Client: The target is a Cache domain-containing protein from Microbacteriaceae.

Target sequence: MSIETAAGEAAAQIASWFDDLFSELDALSSRISTMMIEAKGSRERFVEADLKLVKSITRGFLAKHPFVEAAGVILAPGTIDDDRGTIEWWRNDDGGADGKVIFNLAPEAGSFYDFQNLTWFDNAVRTGARAITGPHVDFGGLDQYIMTLTAALELGQDTIGMVGCDAEVRDIEAVIVPMLRRIPGDAALINADNRVVLGNSGRFLVGNRVRSEPHRGGFLPVESPSLGLSVVYAEHAS

Starting binder: MSAQEVKKRAEELIKKNFGDRFTVSLDEEDKILFIRDVSIRTQVIVKASQLKPADFERLKKFLERYLRRQ

Predicted starting complex, target first:
């Protein structure tokens, strides 16, 4: 099997894995929006009590996906609180009790978690598209090296926020790196900015840009719309 | 705090607590810090804007946890 054919098979396998996970996020989003609409009833505005089942719905998702560190919803300002967004985020398997993640949302605080100015929030609200953010260390949130996967939370034709999940990079690597290792060469997953997300060797370090097509290699798109992912591959130096 | 000031403060914290185990570099265009583990040729990504003065103790604790998992 040629390296190009093996890279194509890996890209397809990666696309399928992301599509399956994002389909589950879409389902989570639909369950949460349905619950919110039912709780609101005939009132004009949502209130905090309309989120009462977010925890149990989210924990159902977390139980189904043990590799996920945390998941939940973020609502844009104006949905419940006119001036601030709302975050309901829950850790997976954190002793089973009440694993709510606490964010500092006071704008004047030195430790303020300014989610509205993060790239993933802006992209999700503006486009309503699936998105992957990271890898990065989420200081002020989980304080872990994670990737965040988000899907739009829509009520009718309006995007009011997003549903998302966090996974440690090492746990995503445990799934994706074996797929890349089927390629007889060095390979990596890269994002739309040509930065390495993760790879199968030290040739492609996370965060570095791949400036040009590698010698005796290439790029292949990961066919998962809106994510902008590609596989870069190169034969081992002889 | 500018991205260069964040880089400098991260370098000082790392040198004090971890010696030469980690190096810090900065992508000025995207304001991204790379904290590289010199011994195993891996690195982690930190957005400079997410490392405010209150968060440097969190960076120290993160790197301590990282080393325990090696």
């Amino acid at each position: 099997m040629s390296i190009e054919t093996a890279a194509g098979e890996a890209a397809a396998q990666i696309a399928s894995w992301f599509d399956d996970l994002f389909s589950e996020l879409d389902a989570l989003s639909s369950r949460i929006s349905t619950m919110m609409i039912e709780a609101k009833g005939s009132r004009e505005r949502f209130v905090e009590a309309d989120l009462k089942l977010v925890k149990s719905i989210t924990r159902g998702f977390l139980a189904k996906h043990p590799f996920v560190e945390a998941a939940g919803v973020i609502l844009a300002p104006g949905t419940i609180d006119d001036d601030r967004g709302t975050i309901e985020w829950w850790r997976n398997d954190d002793g089973g009790a009440d694993g709510k993640v606490i964010f500092n949302l006071a704008p004047e605080a030195g430790s303020f978690y300014d989610f509205q100015n993060l790239t993933w929030f802006d992209n999700a609200v503006r486009t309503g598209a699936r998105a992957i953010t990271g890898p990065h260390v989420d200081f002020g949130g989980l304080d872990q090296y994670i990737m965040t996967l988000t899907a739009a939370l829509e009520l009718g034709q309006d995007t009011i926020g997003m549903v998302g999940c966090d996974a440690e990079v090492r746990d995503i690597e445990a799934v994706i790196v074996p797929m890349l290792r089927r390629i007889p060469g060095d390979a990596a997953l890269i994002n739309a900015d040509n930065r390495v997300v993760l790879g199968n060797s030290g040739r492609f370090l996370v965060g570095n840009r791949v400036r040009s097509e590698p010698h005796r290699g290439g790029f292949l798109p990961v066919e998962s719309p809106s994510l902008g992912l590609s596989v870069v591959y190169a034969e081992h130096a002889s | 705090m500018s991205a260069q000031e964040v880089k400098k403060r991260a370098e000082e914290l790392i040198k004090k607590n971890f010696g030469d185990r980690f190096t810090v570099s900065l992508d000025e265009e995207d304001k991204i810090l790379f904290i590289r583990d010199v011994s195993i040729r891996t690195q982690v990504i930190v957005k400079a804007s997410q490392l405010k003065p209150a968060d440097f103790e969190r960076l120290k604790k993160f790197l301590e946890r990282y080393l325990r998992r090696q």

Consultant: All structures and binding outcomes here are predictions, with no affinity measurements behind them.

Client: The first step is D27->E in the binder, whose D27 forms a salt bridge with target R195. What happens?

Consultant: Predicted binding is about the same, so the starting design remains the template, the best design so far. E27 reaches target R209 as well as R195, but the added pairing appears to bring little.

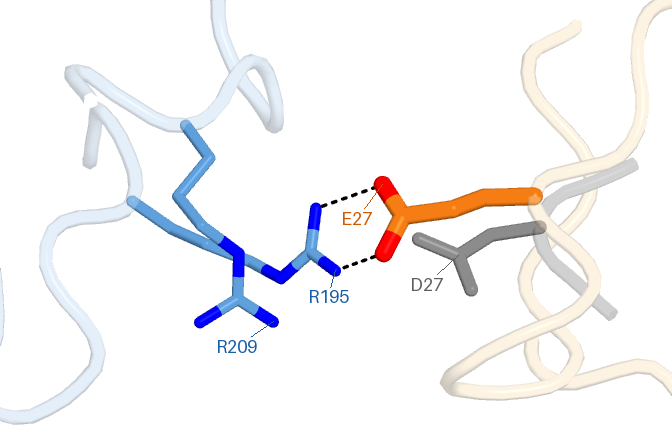
D27->E beside target R195 and R209, with the old side chain gray, the new one orange and target residues blue. Each close-up shows one of several predicted models, with close polar atoms joined by dashes; the description keeps to bonds found in a majority of the models.

Client: What about F62->R? In the binder's second helix, F62 rests against target V137, F139, Q144 and Y145.

Consultant: That makes a far poorer predicted binder. The arginine only grazes target D143, Q144 and Y145. A flexible, charged chain probably cannot replace a ring on this largely hydrophobic patch.

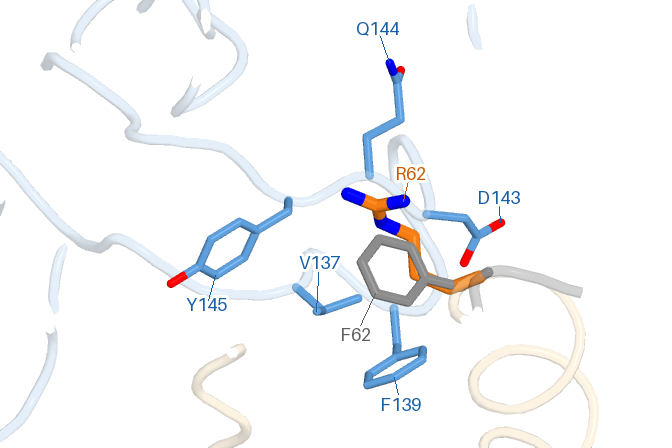
F62->R with target V137, F139, D143, Q144 and Y145.

Client: And F34->V, on the binder's second strand, where the ring lies over target G207?

Consultant: It is an equally good predicted binder, more or less, and the template stays. V34 makes no lasting target contact, while binder E29 gains a salt bridge to target R211. The ring's contact seems dispensable.

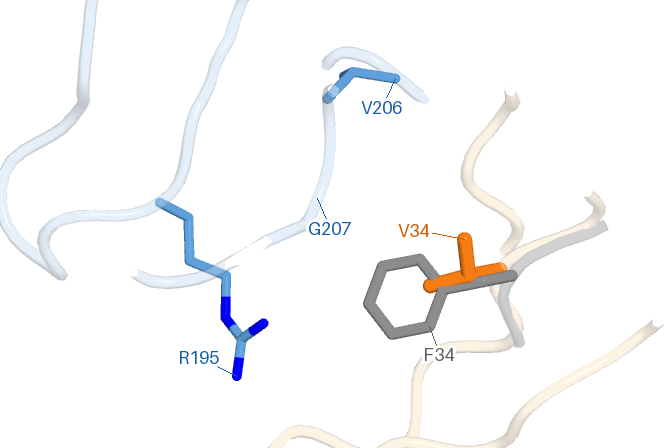
F34->V near target R195, V206 and G207.

Client: Next is I45->V + L59->F. On the binder's third strand, I45 touches target P135, V206 and G207 and pairs backbones with V137. Binder L59, in the second helix, meets target F139.

Consultant: The pair gives a better predicted binder and becomes the template. V45 keeps the backbone pairing and target V206 contact, adding a backbone hydrogen bond to target Y145. F59 sits against target F139. Contact between aromatic rings may help, but neither mutation can be credited alone.

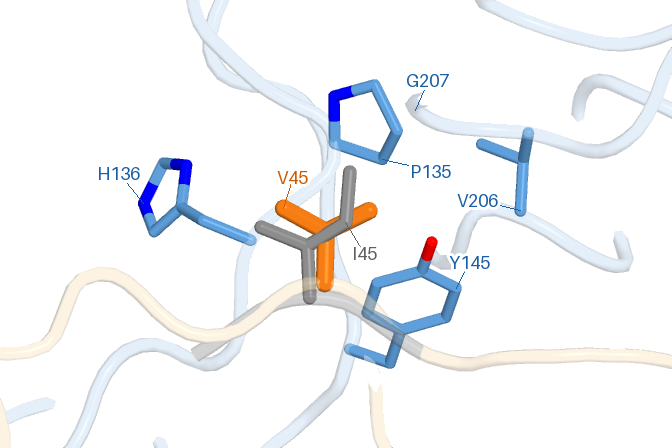
I45->V among target P135, H136, Y145, V206 and G207.

Client: How does D30->S + F62->I fare? Binder loop residue D30 forms salt bridges with target R195 and R209, and F62 now contacts target V137, Q144 and Y145.

Consultant: It is a poorer predicted binder. S30 loses the bridges, I62 trades target Y145 for D143, and binder V45 loses its backbone pairing. Either the missing charge or the missing ring could be responsible.

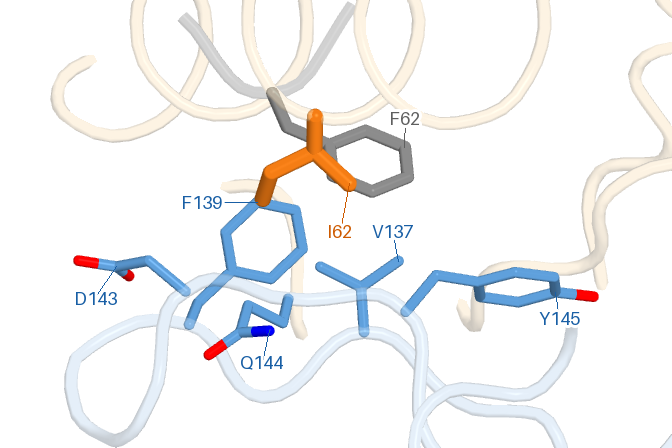
F62->I with target V137, F139, D143, Q144 and Y145.

Client: Starting from those same bridges and ring contacts, what does D30->Q + F62->S do?

Consultant: A far poorer predicted binder results. Both new side chains only brush the target. Serine is probably too small and polar to cover the ring's patch, though the lost charge may contribute too.

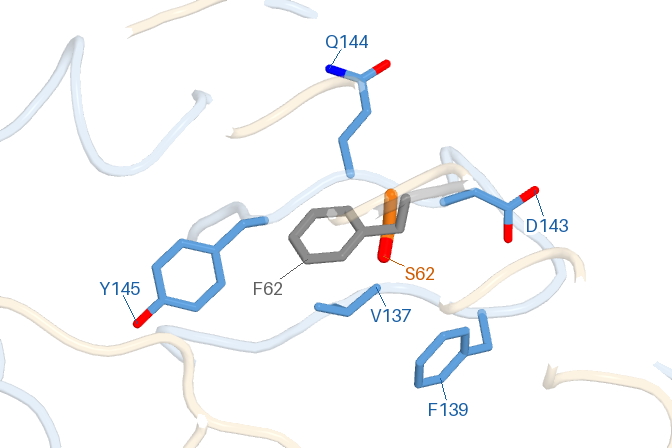
F62->S with target V137, F139, D143, Q144 and Y145.

Client: V44->Y changes a third-strand binder residue that leans on target Y145. How does it compare?

Consultant: This is a poorer predicted binder. Y44 still meets Y145 but finds no new partner, and binder A54 loses target G110. Compact valine, which favors strands, may simply fit better.

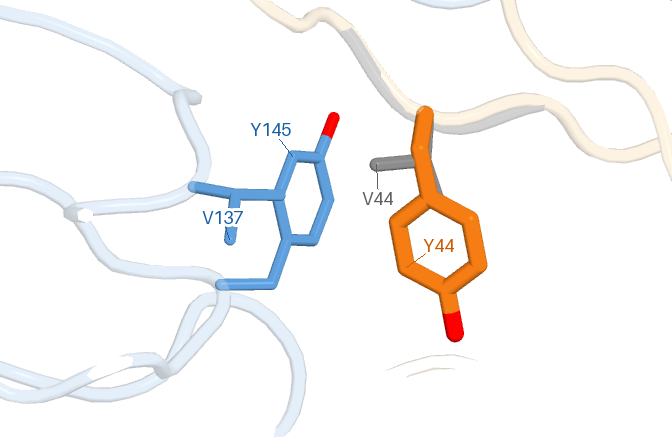
V44->Y beside target V137 and Y145.

Client: And L51->W, in the binder loop where leucine touches target F139?

Consultant: Tryptophan makes a poorer predicted binder. It retains F139, but binder Q50 loses target L118, and binder A54 loses target G110 and S111. The bulky ring plausibly displaces its neighbors.

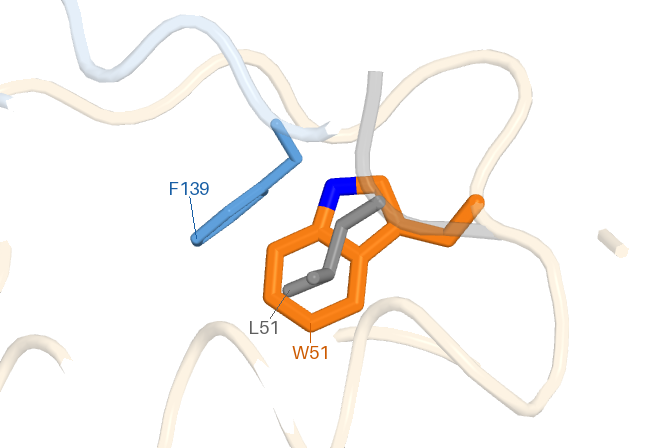
L51->W against target F139.

Client: Consider Q43->H + V45->I + V46->I + K52->R. Binder Q43 hydrogen-bonds to target N208 and the V206 backbone. V45 pairs with target V137, V46 touches target V137 and F139, and K52 bonds to the target's F112 backbone.

Consultant: Together they yield a poorer predicted binder. I46 and R52 preserve their contacts, but H43 loses the N208 bond and I45 the backbone pairing. Those losses may matter, although no single mutation is isolated.

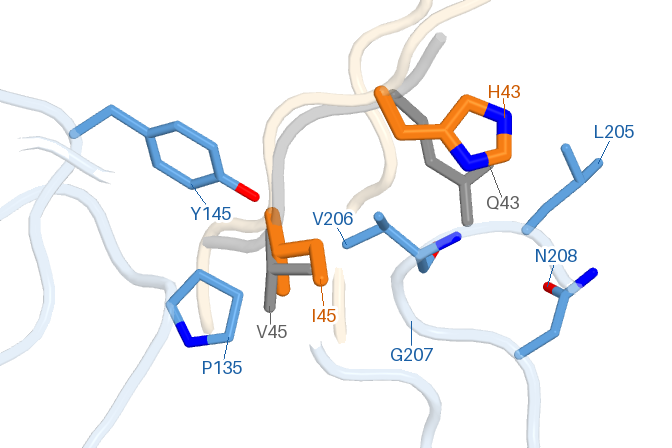
V45->I and Q43->H with target P135, Y145 and L205 through N208.

Client: What of I32->L + F59->D? Binder I32, on the second strand, lies against target R195, and F59 against target F139.

Consultant: The design is a much poorer predicted binder. L32 hardly reaches R195, while D59 stays beside F139. Pressing a carboxylate against that nonpolar ring is a likely cost.

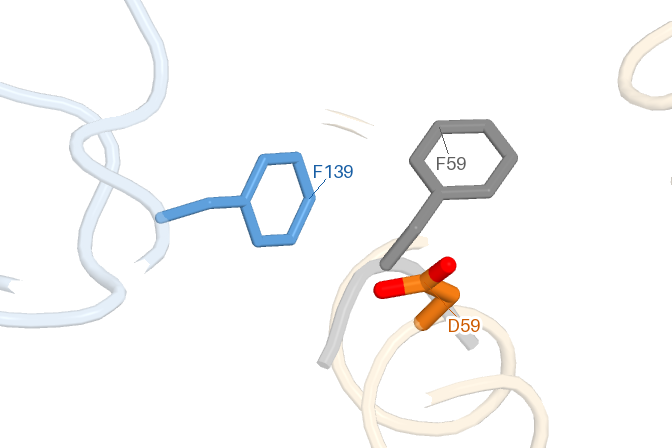
F59->D next to target F139.

Client: Now I32->L + F34->L + V45->I + D55->Q. Binder I32 touches target R195, F34 target G207, V45 target V137, Y145 and V206, and helical D55 target F139.

Consultant: Predicted binding hardly moves, and the template is unchanged. Those contacts persist, with I45 adding target P135 and G207. Leucine being tolerated at binder position 32 here suggests that F59->D did most of the previous step's damage.

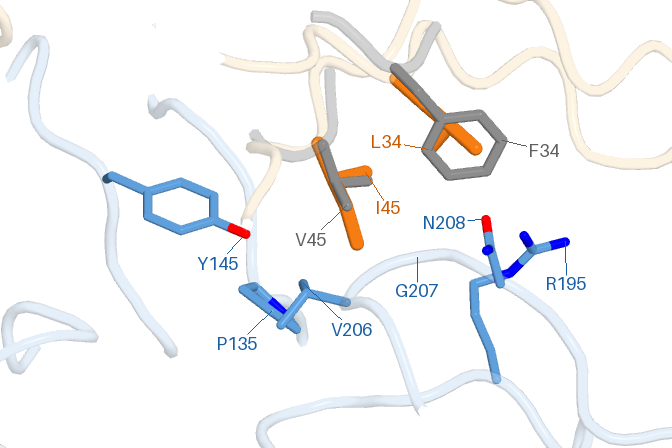
V45->I and F34->L with target P135, Y145, R195 and V206 through N208.

Client: What does D30->Q do alone, given the aspartate's salt bridges to target R195 and R209?

Consultant: It leaves a poorer predicted binder. Q30 manages only a hydrogen bond to R195, suggesting that these arginines favor a negative charge. The drop is smaller than with D30->Q + F62->S, which implicates that serine as well.

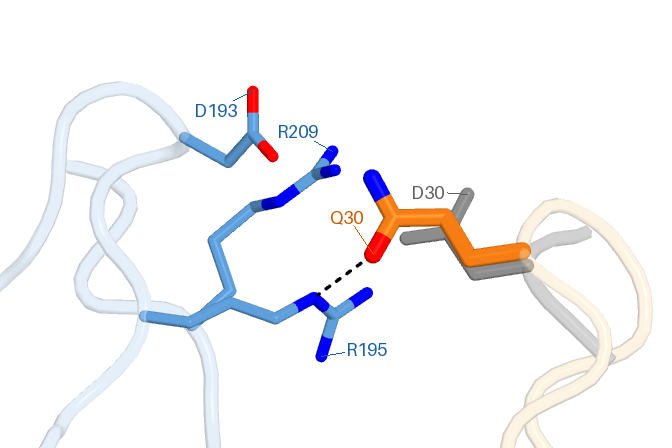
D30->Q near target D193, R195 and R209.

Client: And D55->L, where the aspartate on the binder's second helix sits against target F139?

Consultant: Leucine gives a better predicted binder and is carried into the template. It contacts target S111, F139 and G140, while binder R58 gives up F139 and G140. A nonpolar chain probably suits the ring's surroundings better than a charge does.

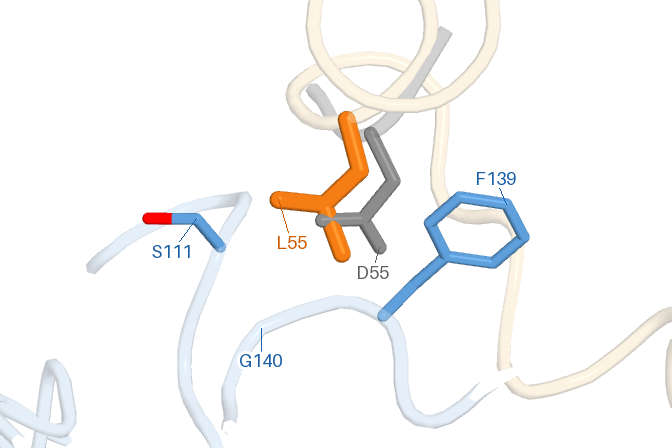
D55->L with target S111, F139 and G140.

Client: Next comes K31->A + R41->G + Q43->R + K47->I, all on binder strands. K31 and K47 have no stable target contacts, and R41 skims target L205. Q43 touches target L205 and hydrogen-bonds to target V206 and N208.

Consultant: This set is a better predicted binder, and all of it enters the template. R43 keeps the hydrogen bonds and lies along target V206, while I47 gains target H136. A31 and G41 hold no steady contact, and binder K52 loses its bond to target F112. The new packing may explain the gain, but the credit belongs to the group.

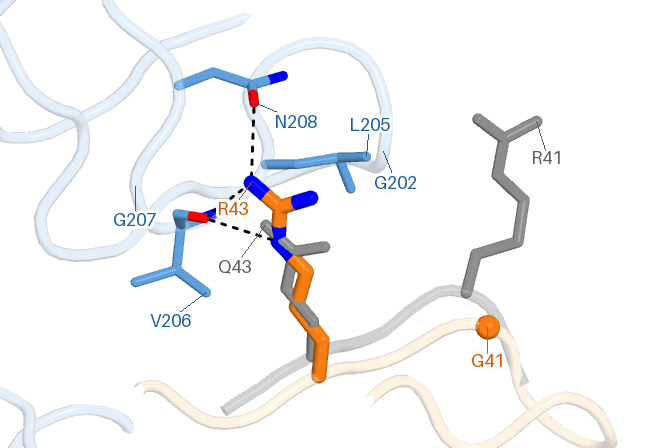
Q43->R and R41->G near target G202 and L205 through N208.

Client: How about L51->V, shortening the binder leucine that meets target F139?

Consultant: That is a poorer predicted binder. Valine still touches F139, so the contacts offer no clear explanation. Its shorter reach may loosen the fit.

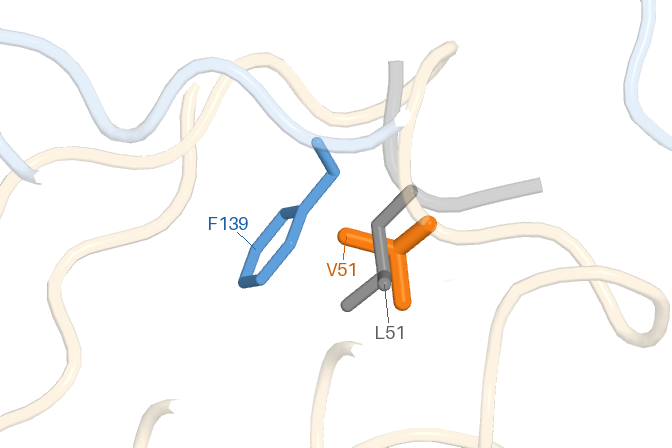
L51->V beside target F139.

Client: Take V45->N + Q50->M + A54->N + R69->Y. Binder V45 engages target V137 and V206, Q50 target L118, and A54 target G110 and S111. Binder R69 forms a salt bridge with target E168, close to the target's like-charged R170.

Consultant: The result is a far poorer predicted binder. N45 and N54 add hydrogen bonds to the target backbone at P135 and S111, and M50 shifts to target H136 and D138. However, N45 loses the V206 contact and Y69 the salt bridge. The new bonds apparently cannot compensate, though individual effects are unresolved.

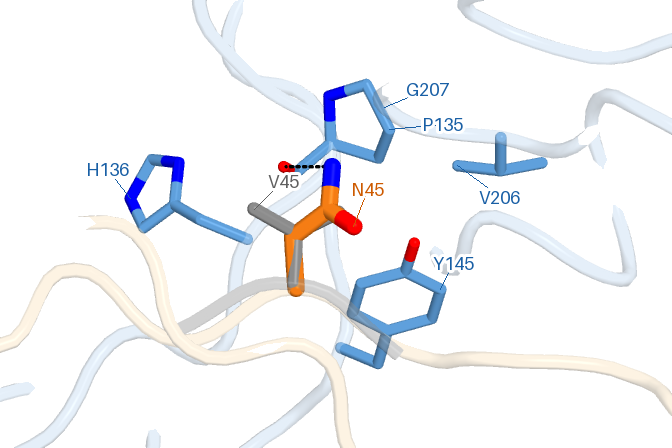
V45->N among target P135, H136, Y145, V206 and G207.

Client: What about F34->Y + R43->W + V46->T + L55->F? Binder F34 covers target G207, and R43 bonds to target V206 and N208. V46 touches target V137 and F139, and L55 target S111, F139 and G140.

Consultant: They make a poorer predicted binder. Y34 gains hydrogen bonds to target R195 and G207, T46 bonds to the target's V137 backbone, and F55 keeps leucine's partners. But W43 loses target N208, binder V45 loses its backbone pairing, and binder I47 leaves target H136. A disturbed third strand may outweigh the additions.

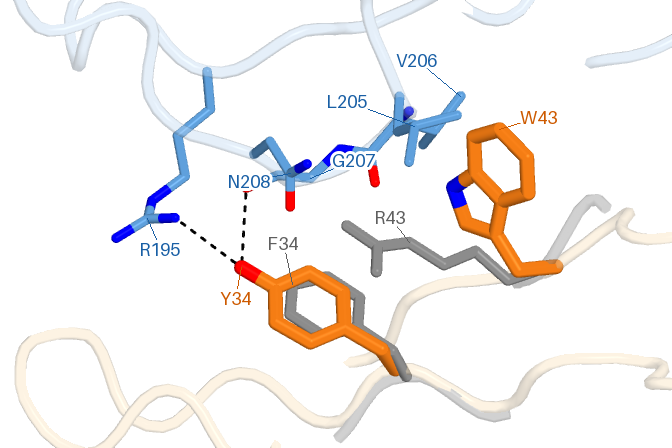
R43->W and F34->Y with target R195 and L205 through N208.

Client: And L51->I, putting an isomer in place of the binder leucine against target F139?

Consultant: Isoleucine also gives a poorer predicted binder. It keeps F139, but binder Q50 loses target L118. With tryptophan and valine falling short too, leucine's particular shape seems to matter.

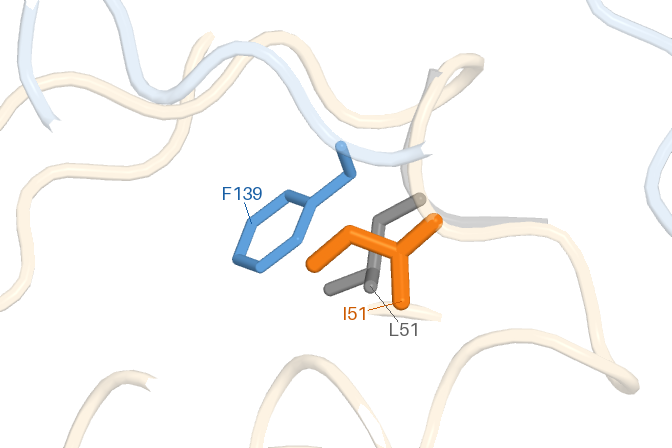
L51->I against target F139.

Client: Which design is best overall?

Consultant: The template carrying K31->A + R41->G + Q43->R + I45->V + K47->I + D55->L + L59->F. It is a far better predicted binder than the start, with a confidently modelled interface.

Final binder: MSAQEVKKRAEELIKKNFGDRFTVSLDEEDAILFIRDVSIGTRVVVIASQLKPALFERFKKFLERYLRRQ

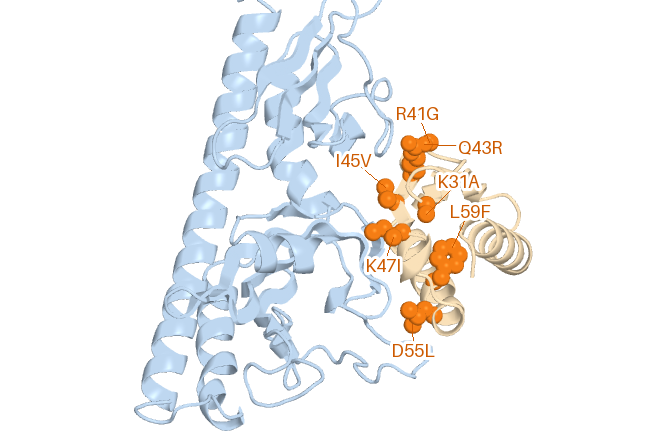
The final complex, with the target pale blue, the binder pale orange and side chains changed from the start as orange spheres.

Client: So what does this target want from a binder?

Consultant: The predictions favor nonpolar cover over target V137, F139 and Y145. On the binder, that means phenylalanine at 62, leucine at 51 and 55, a hydrophobic residue such as phenylalanine at 59, and compact valines along 44 to 46, with the backbone of 45 paired to target V137.

Around that core, they favor an acidic binder residue 30 facing target R195 and R209. Less certainly, since the evidence comes from combined mutations, they favor a residue 43 that hydrogen-bonds to target V206 and N208, a nonpolar 47 beside target H136, and arginine at 69 near target E168. Binder positions 27 and 34 appear more forgiving.

They disfavor charged or small polar side chains in the hydrophobic core, large rings at binder 44 or 51, and new hydrogen bonds gained at the expense of packing or strand pairing.